The starting design was a nanobody of 118 residues, and it had no well-defined place on its target, a DUF2750 domain-containing protein from Pseudomonadota. All the structures and binding effects described here were computed, and none was measured.

Target sequence: MSNSGKQAHDFYADVISHNKVWTIKGKNGDIIFVSSIGTKIQPFWSKLTRVQKIIKSTPEYSNFEPVEVPWNEFEYELAPKLKEKNIYVGVNWSGKNLTGFDMPAFQLIEIVKSNKEAALTHHSSGTPNGAP

Starting nanobody: QVQLVESGGGLVRPGGSLRLSCAASGSISRIYEMGWYRQAPGKQRELVARIEDDGSTDYADSVKGRFTISRDNAKNAVYLQMNSLKPEDTAVYYCNALIGENAFYEYWGQGTQVTVSS

In silico complex, binder last:
């Protein structure tokens, strides 16, 4: 599994467990990155410590602050706005080059939902059914 | 520190024209993108038009051929020429910009009302 694939897998698992993500903001609001091919991206992380590491290790970003976003807020408020603006979501960007997967916000939501359903199906197969 | 100020809204009859203006003021670095969004009562905000620093434009299907976005980089301003206005164009129009250097901040104006009515 590539490093980006591992970081994405950890993202999905952490979101299922803790129902929150983090992004970064400057004093004037949200921070949007633009890739070399013109893709607009807002990065998100699945743990506060990941964001703190990026801010500490990247001098250009030392003035940014971590911002916690509950997952239900991401799903129902933020993702529609990102889609309207054609902004992709960066997923657990890491390392000195801030590498990682970028995807549409609703694709991320569907992956998390699918992984959550798979986990519940596995768990439910060991649980008696028929309770009221 | 950065402010977007819109002007040019108003009341106009169907078939008429309006020109919206928006200027960015304050500590302005690179303006990657400027644009216009609109929101009618009870509806979600939608893109109307946007223009990037290389001159590339994007328009909502509902306004293509009637609206023209343009940009004056020297004045840090964006304009929306709205022709052949229809009652369906009635909305609050919001200026939007991405401004920064390596990372970009998103800014919104306060909005200007456009009303198309006979």
């Amino acid at each position: 599994m590539s490093n980006s694939g591992k970081q994405a897998h950890d993202f999905y698992a952490d979101v299922i467990s803790h129902n929150k993500v983090w992004t970064i903001k400057g004093k004037n609001g949200d921070i949007i990155f633009v890739s070399s091919i013109g893709t607009k991206i807002q990065p998100f992380w699945s743990k506060l410590t990941r964001v703190q590491k990026i801010i500490k290790s990247t001098p250009e970003y030392s003035n940014f602050e971590p911002v916690e976003v509950p997952w239900n807020e991401f799903e129902y408020e933020l993702a529609p706005k990102l889609k309207e603006k054609n902004i992709y979501v960066g997923v657990n960007w890491s390392g000195k080059n801030l590498t990682g997967f970028d995807m549409p916000a609703f694709q991320l939501i569907e992956i998390v939902k699918s992984n959550k359903e798979a986990a519940l199906t596995h768990h439910s197969s060991g649980t008696p059914n028929g309770a009221p | 520190q950065v402010q977007l100020v819109e002007s040019g809204g108003g009341l106009v009859r169907p078939g008429g024209s309006l020109r919206l203006s928006c200027a960015a003021s304050g500590s302005i670095s690179r303006i990657y993108e400027m644009g216009w969004y609109r929101q009618a009562p009870g509806k979600q905000r939608e893109l109307v038009a946007r223009i990037e620093d290389d001159g590339s434009t994007d328009y909502a299907d509902s306004v293509k051929g009637r609206f023209t976005i343009s940009r004056d980089n020297a004045k840090n301003a964006v304009y929306l020429q709205m022709n052949s206005l229809k009652p369906e164009d009635t909305a609050v129009y919001y200026c939007n910009a991405l401004i920064g250097e390596n990372a970009f901040y998103e800014y919104w104006g306060q909005g200007t009302q456009v009303t198309v009515s006979s």

Residues are numbered sequentially along each chain, without an antibody numbering scheme. Every edit was made to the nanobody's current lead, initially the starting design.

The first variant changed Y to G at position 105 and E to K at position 106, both in CDR3. Predicted binding was reduced. It removed a ring and reversed a charge, but neither design had a dependable pose, so no contacts could explain the drop.

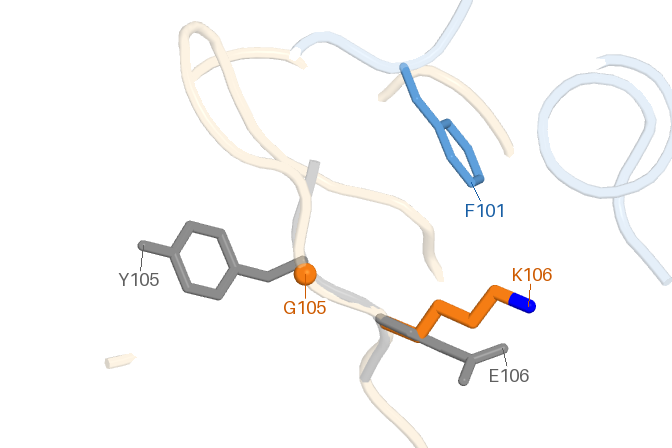
Y to G at 105 and E to K at 106, with the old binder overlaid on the new pose, show old side chains in gray, new in orange and target F101 in blue. These views use one predicted model apiece and draw its polar contacts as dashes; the discussion ignores those that don't recur across predictions.

R to Q at position 50, in CDR2, underperformed in silico. The nanobody gave up a positive charge and still had no settled placement, leaving the cause unclear.

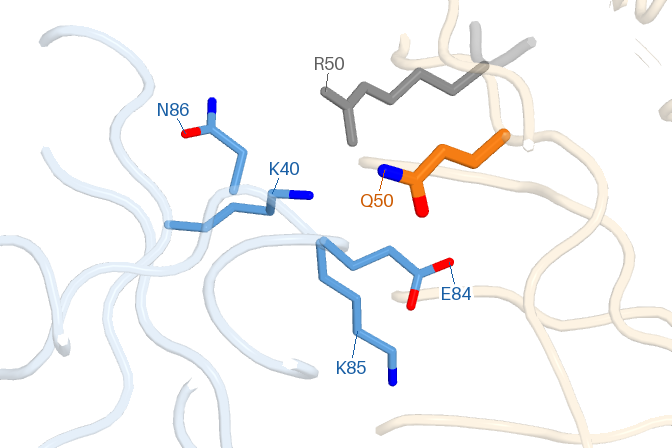
R to Q at 50 is shown with target K40, E84, K85 and N86.

Next came Y to F at position 32, in CDR1, with Y to W at position 107, in CDR3. The modelled interaction got much stronger, and this variant became the current lead. A well-defined pose appeared. Binder F32, a ring without tyrosine's hydroxyl, lay against target V34, G38 and K40, while the broader ring of binder W107 rested on target N28. Either edit, or both, could have been responsible.

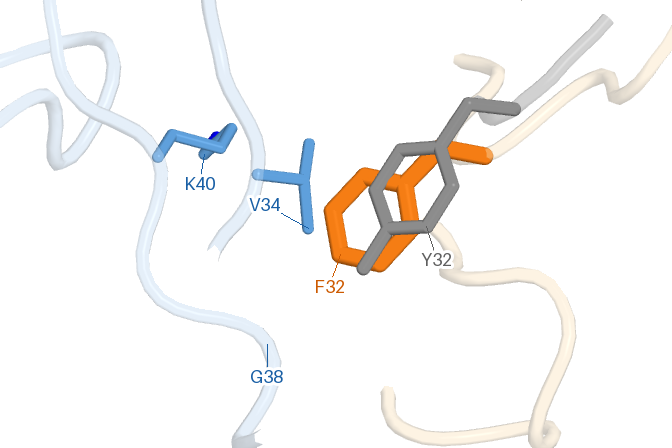
Y to F at 32 is shown with target V34, G38 and K40.

With R to K at position 50, the nanobody was far less likely to bind, by the model. The arginine had hydrogen-bonded to the backbone of target E84 and leaned on target K85, despite the nearby like charge of target K40. Lysine kept the charge, yet the pose became uncertain. Since glutamine had also fallen short, arginine's reach and branched hydrogen-bonding tip probably mattered more than charge alone.

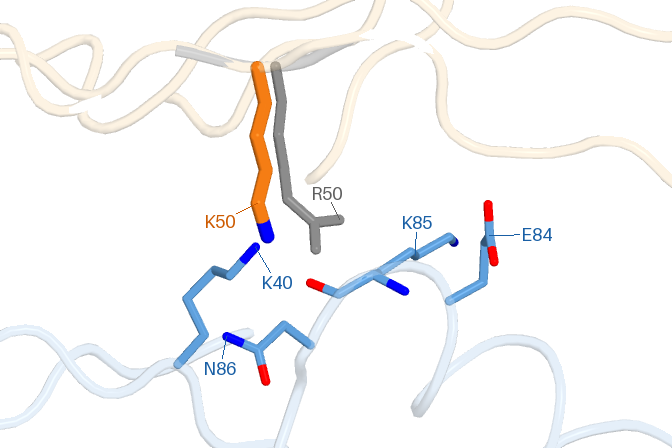
R to K at 50 is shown with target K40, E84, K85 and N86.

F to W at position 104, in CDR3, sharply reduced predicted binding. The phenylalanine had covered target I32 and V34, and its backbone had hydrogen-bonded to that of target I32. With tryptophan, no reliable pose remained. The larger ring may not have fitted while the two backbones stayed that close.

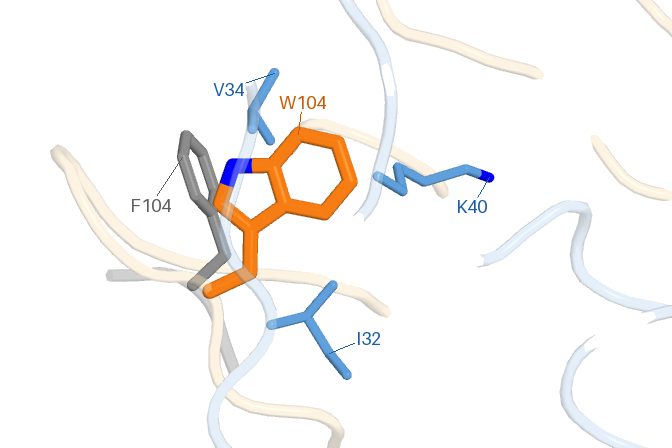
F to W at 104 is shown with target I32, V34 and K40.

A variant combining F to L at position 32 and F to V at position 104 underperformed badly in silico. Both rings had touched target V34, and the model could no longer place the nanobody with confidence. The replacements were hydrophobic but smaller, so perhaps they covered too little of that strand, though their separate effects were unknown.

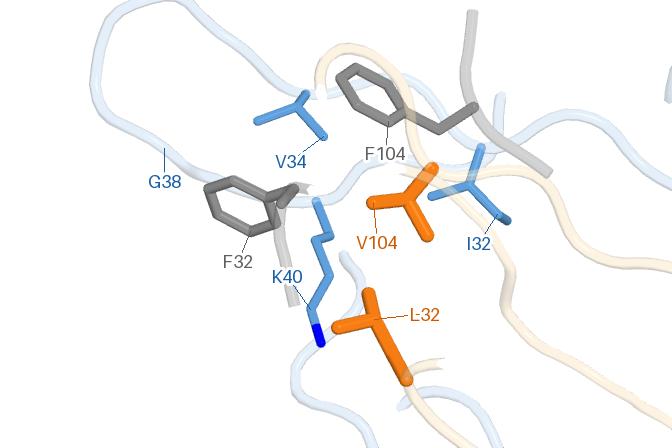
F to L at 32 and F to V at 104 are shown with target I32, V34, G38 and K40.

L to F at position 98 and Y to A at position 105, both in CDR3, made the modelled interaction weaker. The pose shifted. Binder L98 had contacted target I32 and K40, whereas the phenylalanine reached only I32. Binder Y105 had spread across target G26, N28, G29 and I31, whereas alanine just grazed target D30 and I31. Contacts thinned at both positions, so neither could be singled out.

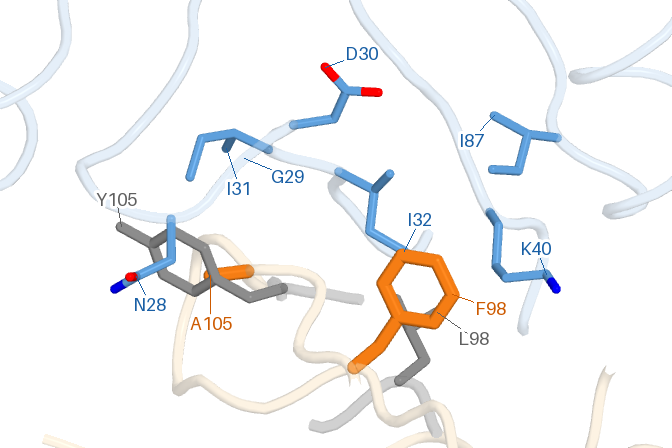
L to F at 98 and Y to A at 105 are shown with target residues including D30, I31, I32 and K40.

After F to W at position 32, predicted binding fell steeply. The phenylalanine's seat against target V34, G38 and K40 gave way to an unresolved pose. Glycine has no side chain and lets a ring approach the backbone closely, which may have left little room for a bigger one.

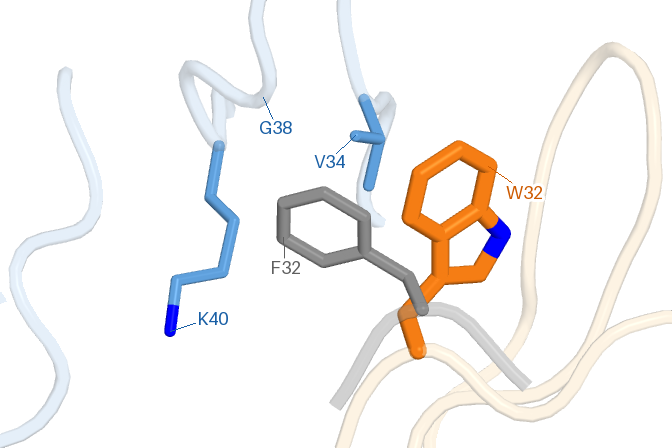
F to W at 32 is shown with target V34, G38 and K40.

A to V at position 103, in CDR3, outperformed the current lead in silico and replaced it. Alanine had touched only target F33, but valine also reached target I31 and F64. Its two extra methyl groups plausibly filled spare space in this hydrophobic cluster. Elsewhere, binder Y37 came into contact with target E84.

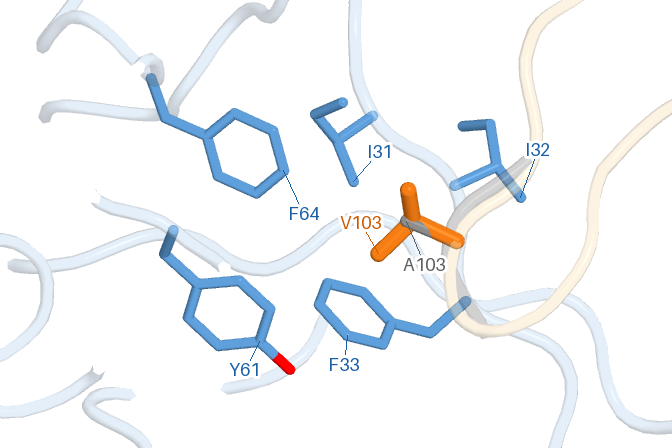
A to V at 103 is shown with target residues including I31, F33 and F64.

Y to I at position 105, paired with W to L at position 107, left the nanobody much less likely to bind, by the model. Both rings had rested on the target loop around N28, and without them the placement was unreliable. Flat aromatic faces may have suited this glycine-rich turn better than branched chains, although the pair did not reveal which loss counted more.

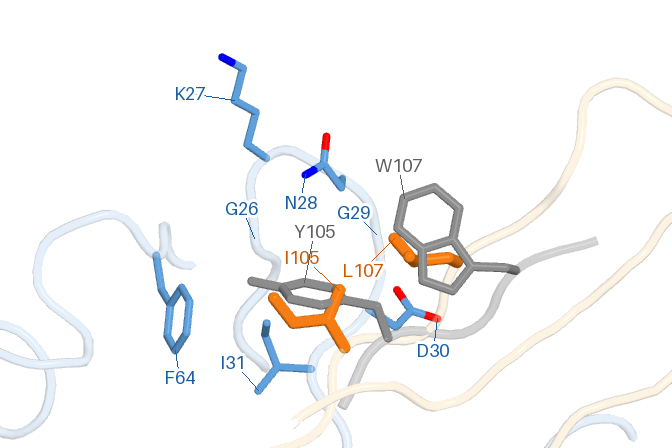
Y to I at 105 and W to L at 107 are shown with target G26 through I31 and F64.

Then L to F at position 98 was tried alone. Predicted binding improved, and the variant became the current lead. The ring kept leucine's contacts with target I32 and K40 and added target I87, probably burying more nonpolar surface. That cast suspicion on the alanine at 105 in the earlier pairing, although the nanobody had since gained V103.

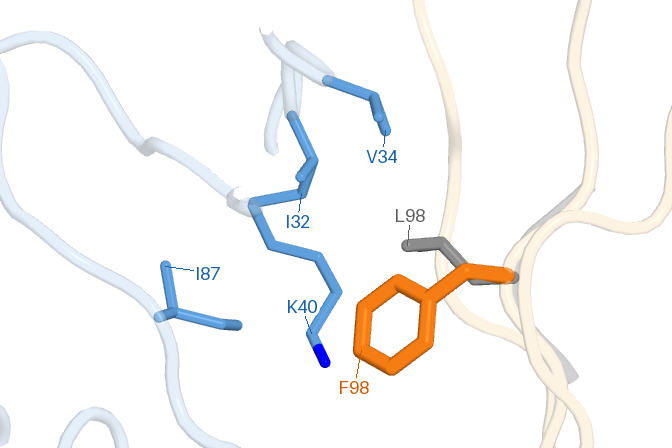
L to F at 98 is shown with target I32, V34, K40 and I87.

Y to N at position 105 made the modelled interaction much weaker. In the current lead, the tyrosine covered target G26, N28, G29 and I31 and also hydrogen-bonded to the backbone of target K27. Asparagine touched target N28 and bonded to the backbone of target D30. A substitute hydrogen bond apparently could not make up for the ring's broad coverage.

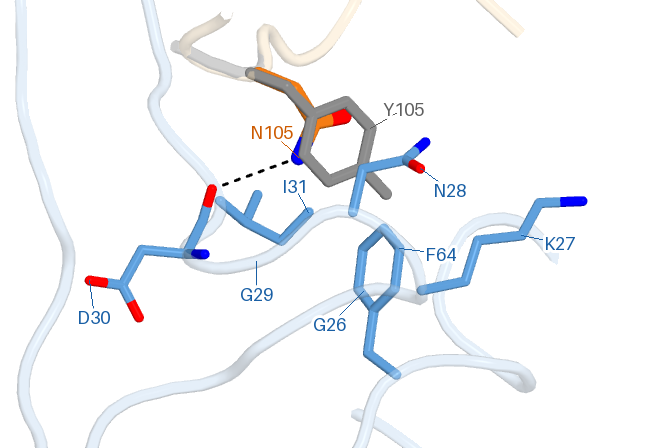
Y to N at 105 is shown with target G26 through I31 and F64.

F to Y at position 32, restoring the original residue, underperformed in silico. Tyrosine kept the contacts with target V34, G38 and K40 and even added a hydrogen bond to the G38 backbone. However, binder Y105 lost its bond to target K27. Accommodating the hydroxyl may have nudged the nanobody, at a cost elsewhere in the interface.

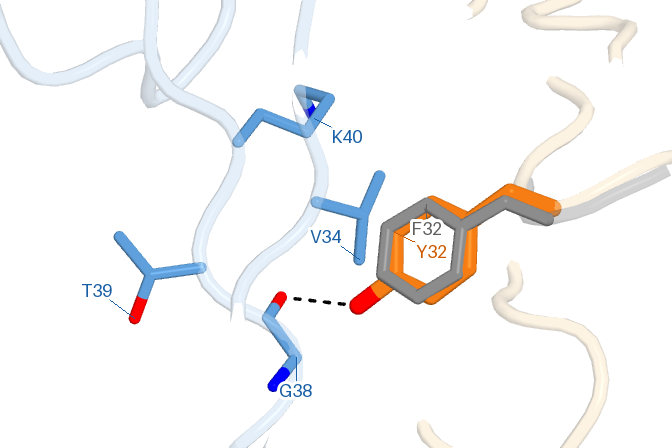
F to Y at 32 is shown with target V34, G38, T39 and K40.

Changing F to Q at position 32 and V to I at position 103 greatly reduced predicted binding. Glutamine kept target V34 and K40 but lost G38, while isoleucine met the same target residues as valine, I31, F33 and F64. Binder Y105 again lost its bond to target K27. The missing ring was a plausible cause, but crowding by isoleucine could not be excluded.

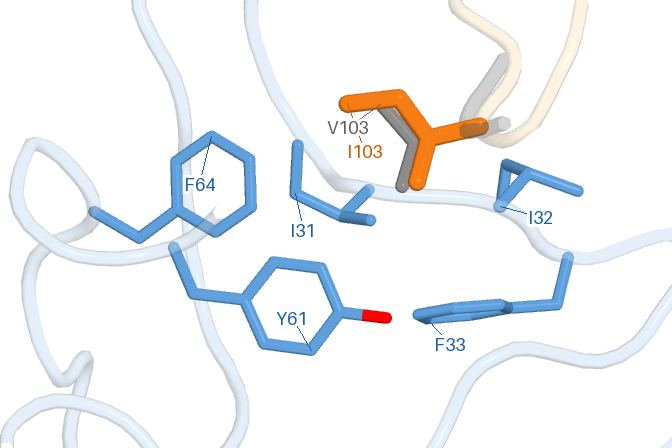
V to I at 103 is shown with target residues including I31, F33 and F64.

With Y to E at position 105, the modelled interaction got far weaker. Glutamate retained the tyrosine's partners and hydrogen-bonded to the backbones of target K27, N28 and G29. Binder R50 gained contact with target K85, and binder V103 with target Y61. Binder E106 lost its packing against target K85 but formed a backbone hydrogen bond with target D30. These contacts did not explain so large a drop. Losing the ring and stripping water from a charged group may both have contributed.

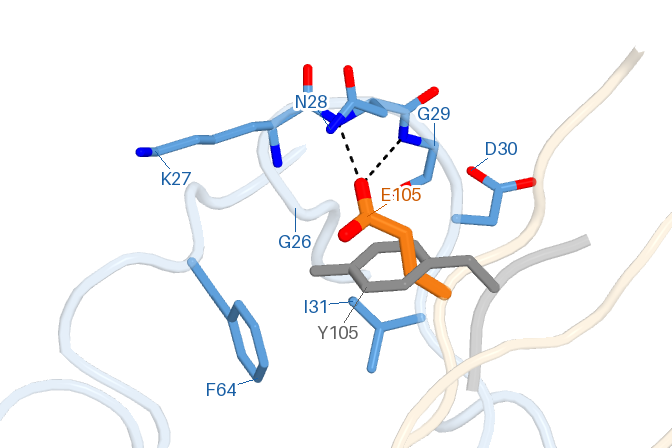
Y to E at 105 is shown with target G26 through I31 and F64.

F to E at position 104, together with Y to L at position 105, underperformed by a wide margin in silico. The original residues had gripped the target's I32 strand and adjoining loop, and the variant had no trustworthy pose. A charge beside hydrophobic side chains or the loss of either ring could have accounted for it.

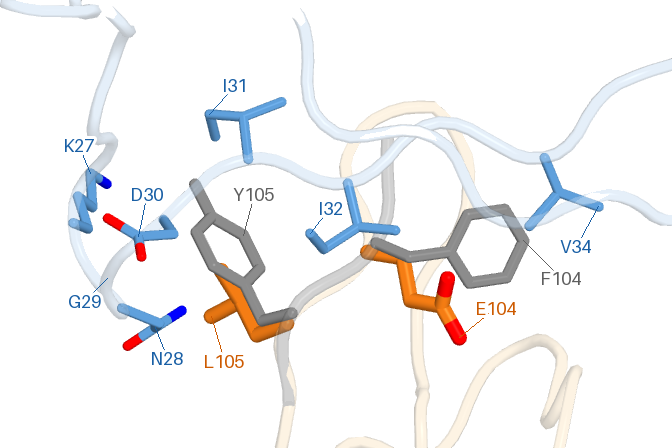
F to E at 104 and Y to L at 105, overlaid on the earlier design's pose, are shown with target K27 through I32 and V34.

The best design overall carried Y to F at position 32, L to F at position 98, A to V at position 103 and Y to W at position 107. It far outperformed the start in silico, with a confidently modelled interface.

Its sequence: QVQLVESGGGLVRPGGSLRLSCAASGSISRIFEMGWYRQAPGKQRELVARIEDDGSTDYADSVKGRFTISRDNAKNAVYLQMNSLKPEDTAVYYCNAFIGENVFYEWWGQGTQVTVSS

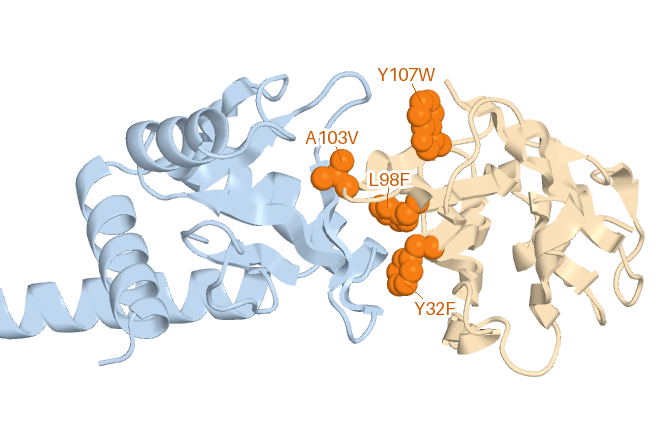
The whole final complex shows the target in pale blue, the binder in pale orange and the changed side chains as orange spheres.

For this target, the predictions favored closely fitted hydrophobic side chains along the strand from I31 to V34. That meant phenylalanine at binder positions 32, 98 and 104, with the backbone of 104 bonded to target I32, and valine at 103 against target I31, F33 and F64. Over the target loop around N28, they favored tyrosine at binder position 105. Tryptophan at 107 sat there too, though it was never tested alone.

At the polar edge, the model preferred arginine at binder position 50, bonded to the backbone of target E84. Binder L47 also contacted target E84, and binder E33 and E106 formed salt bridges with target K40 and K85 respectively, but their individual contributions went untested.

The predictions argued against tryptophan at binder positions 32 and 104, tyrosine at 32, lysine or glutamine at 50, and giving up the ring at 105. Above all, they favored rings of the right size over extra hydrogen bonds.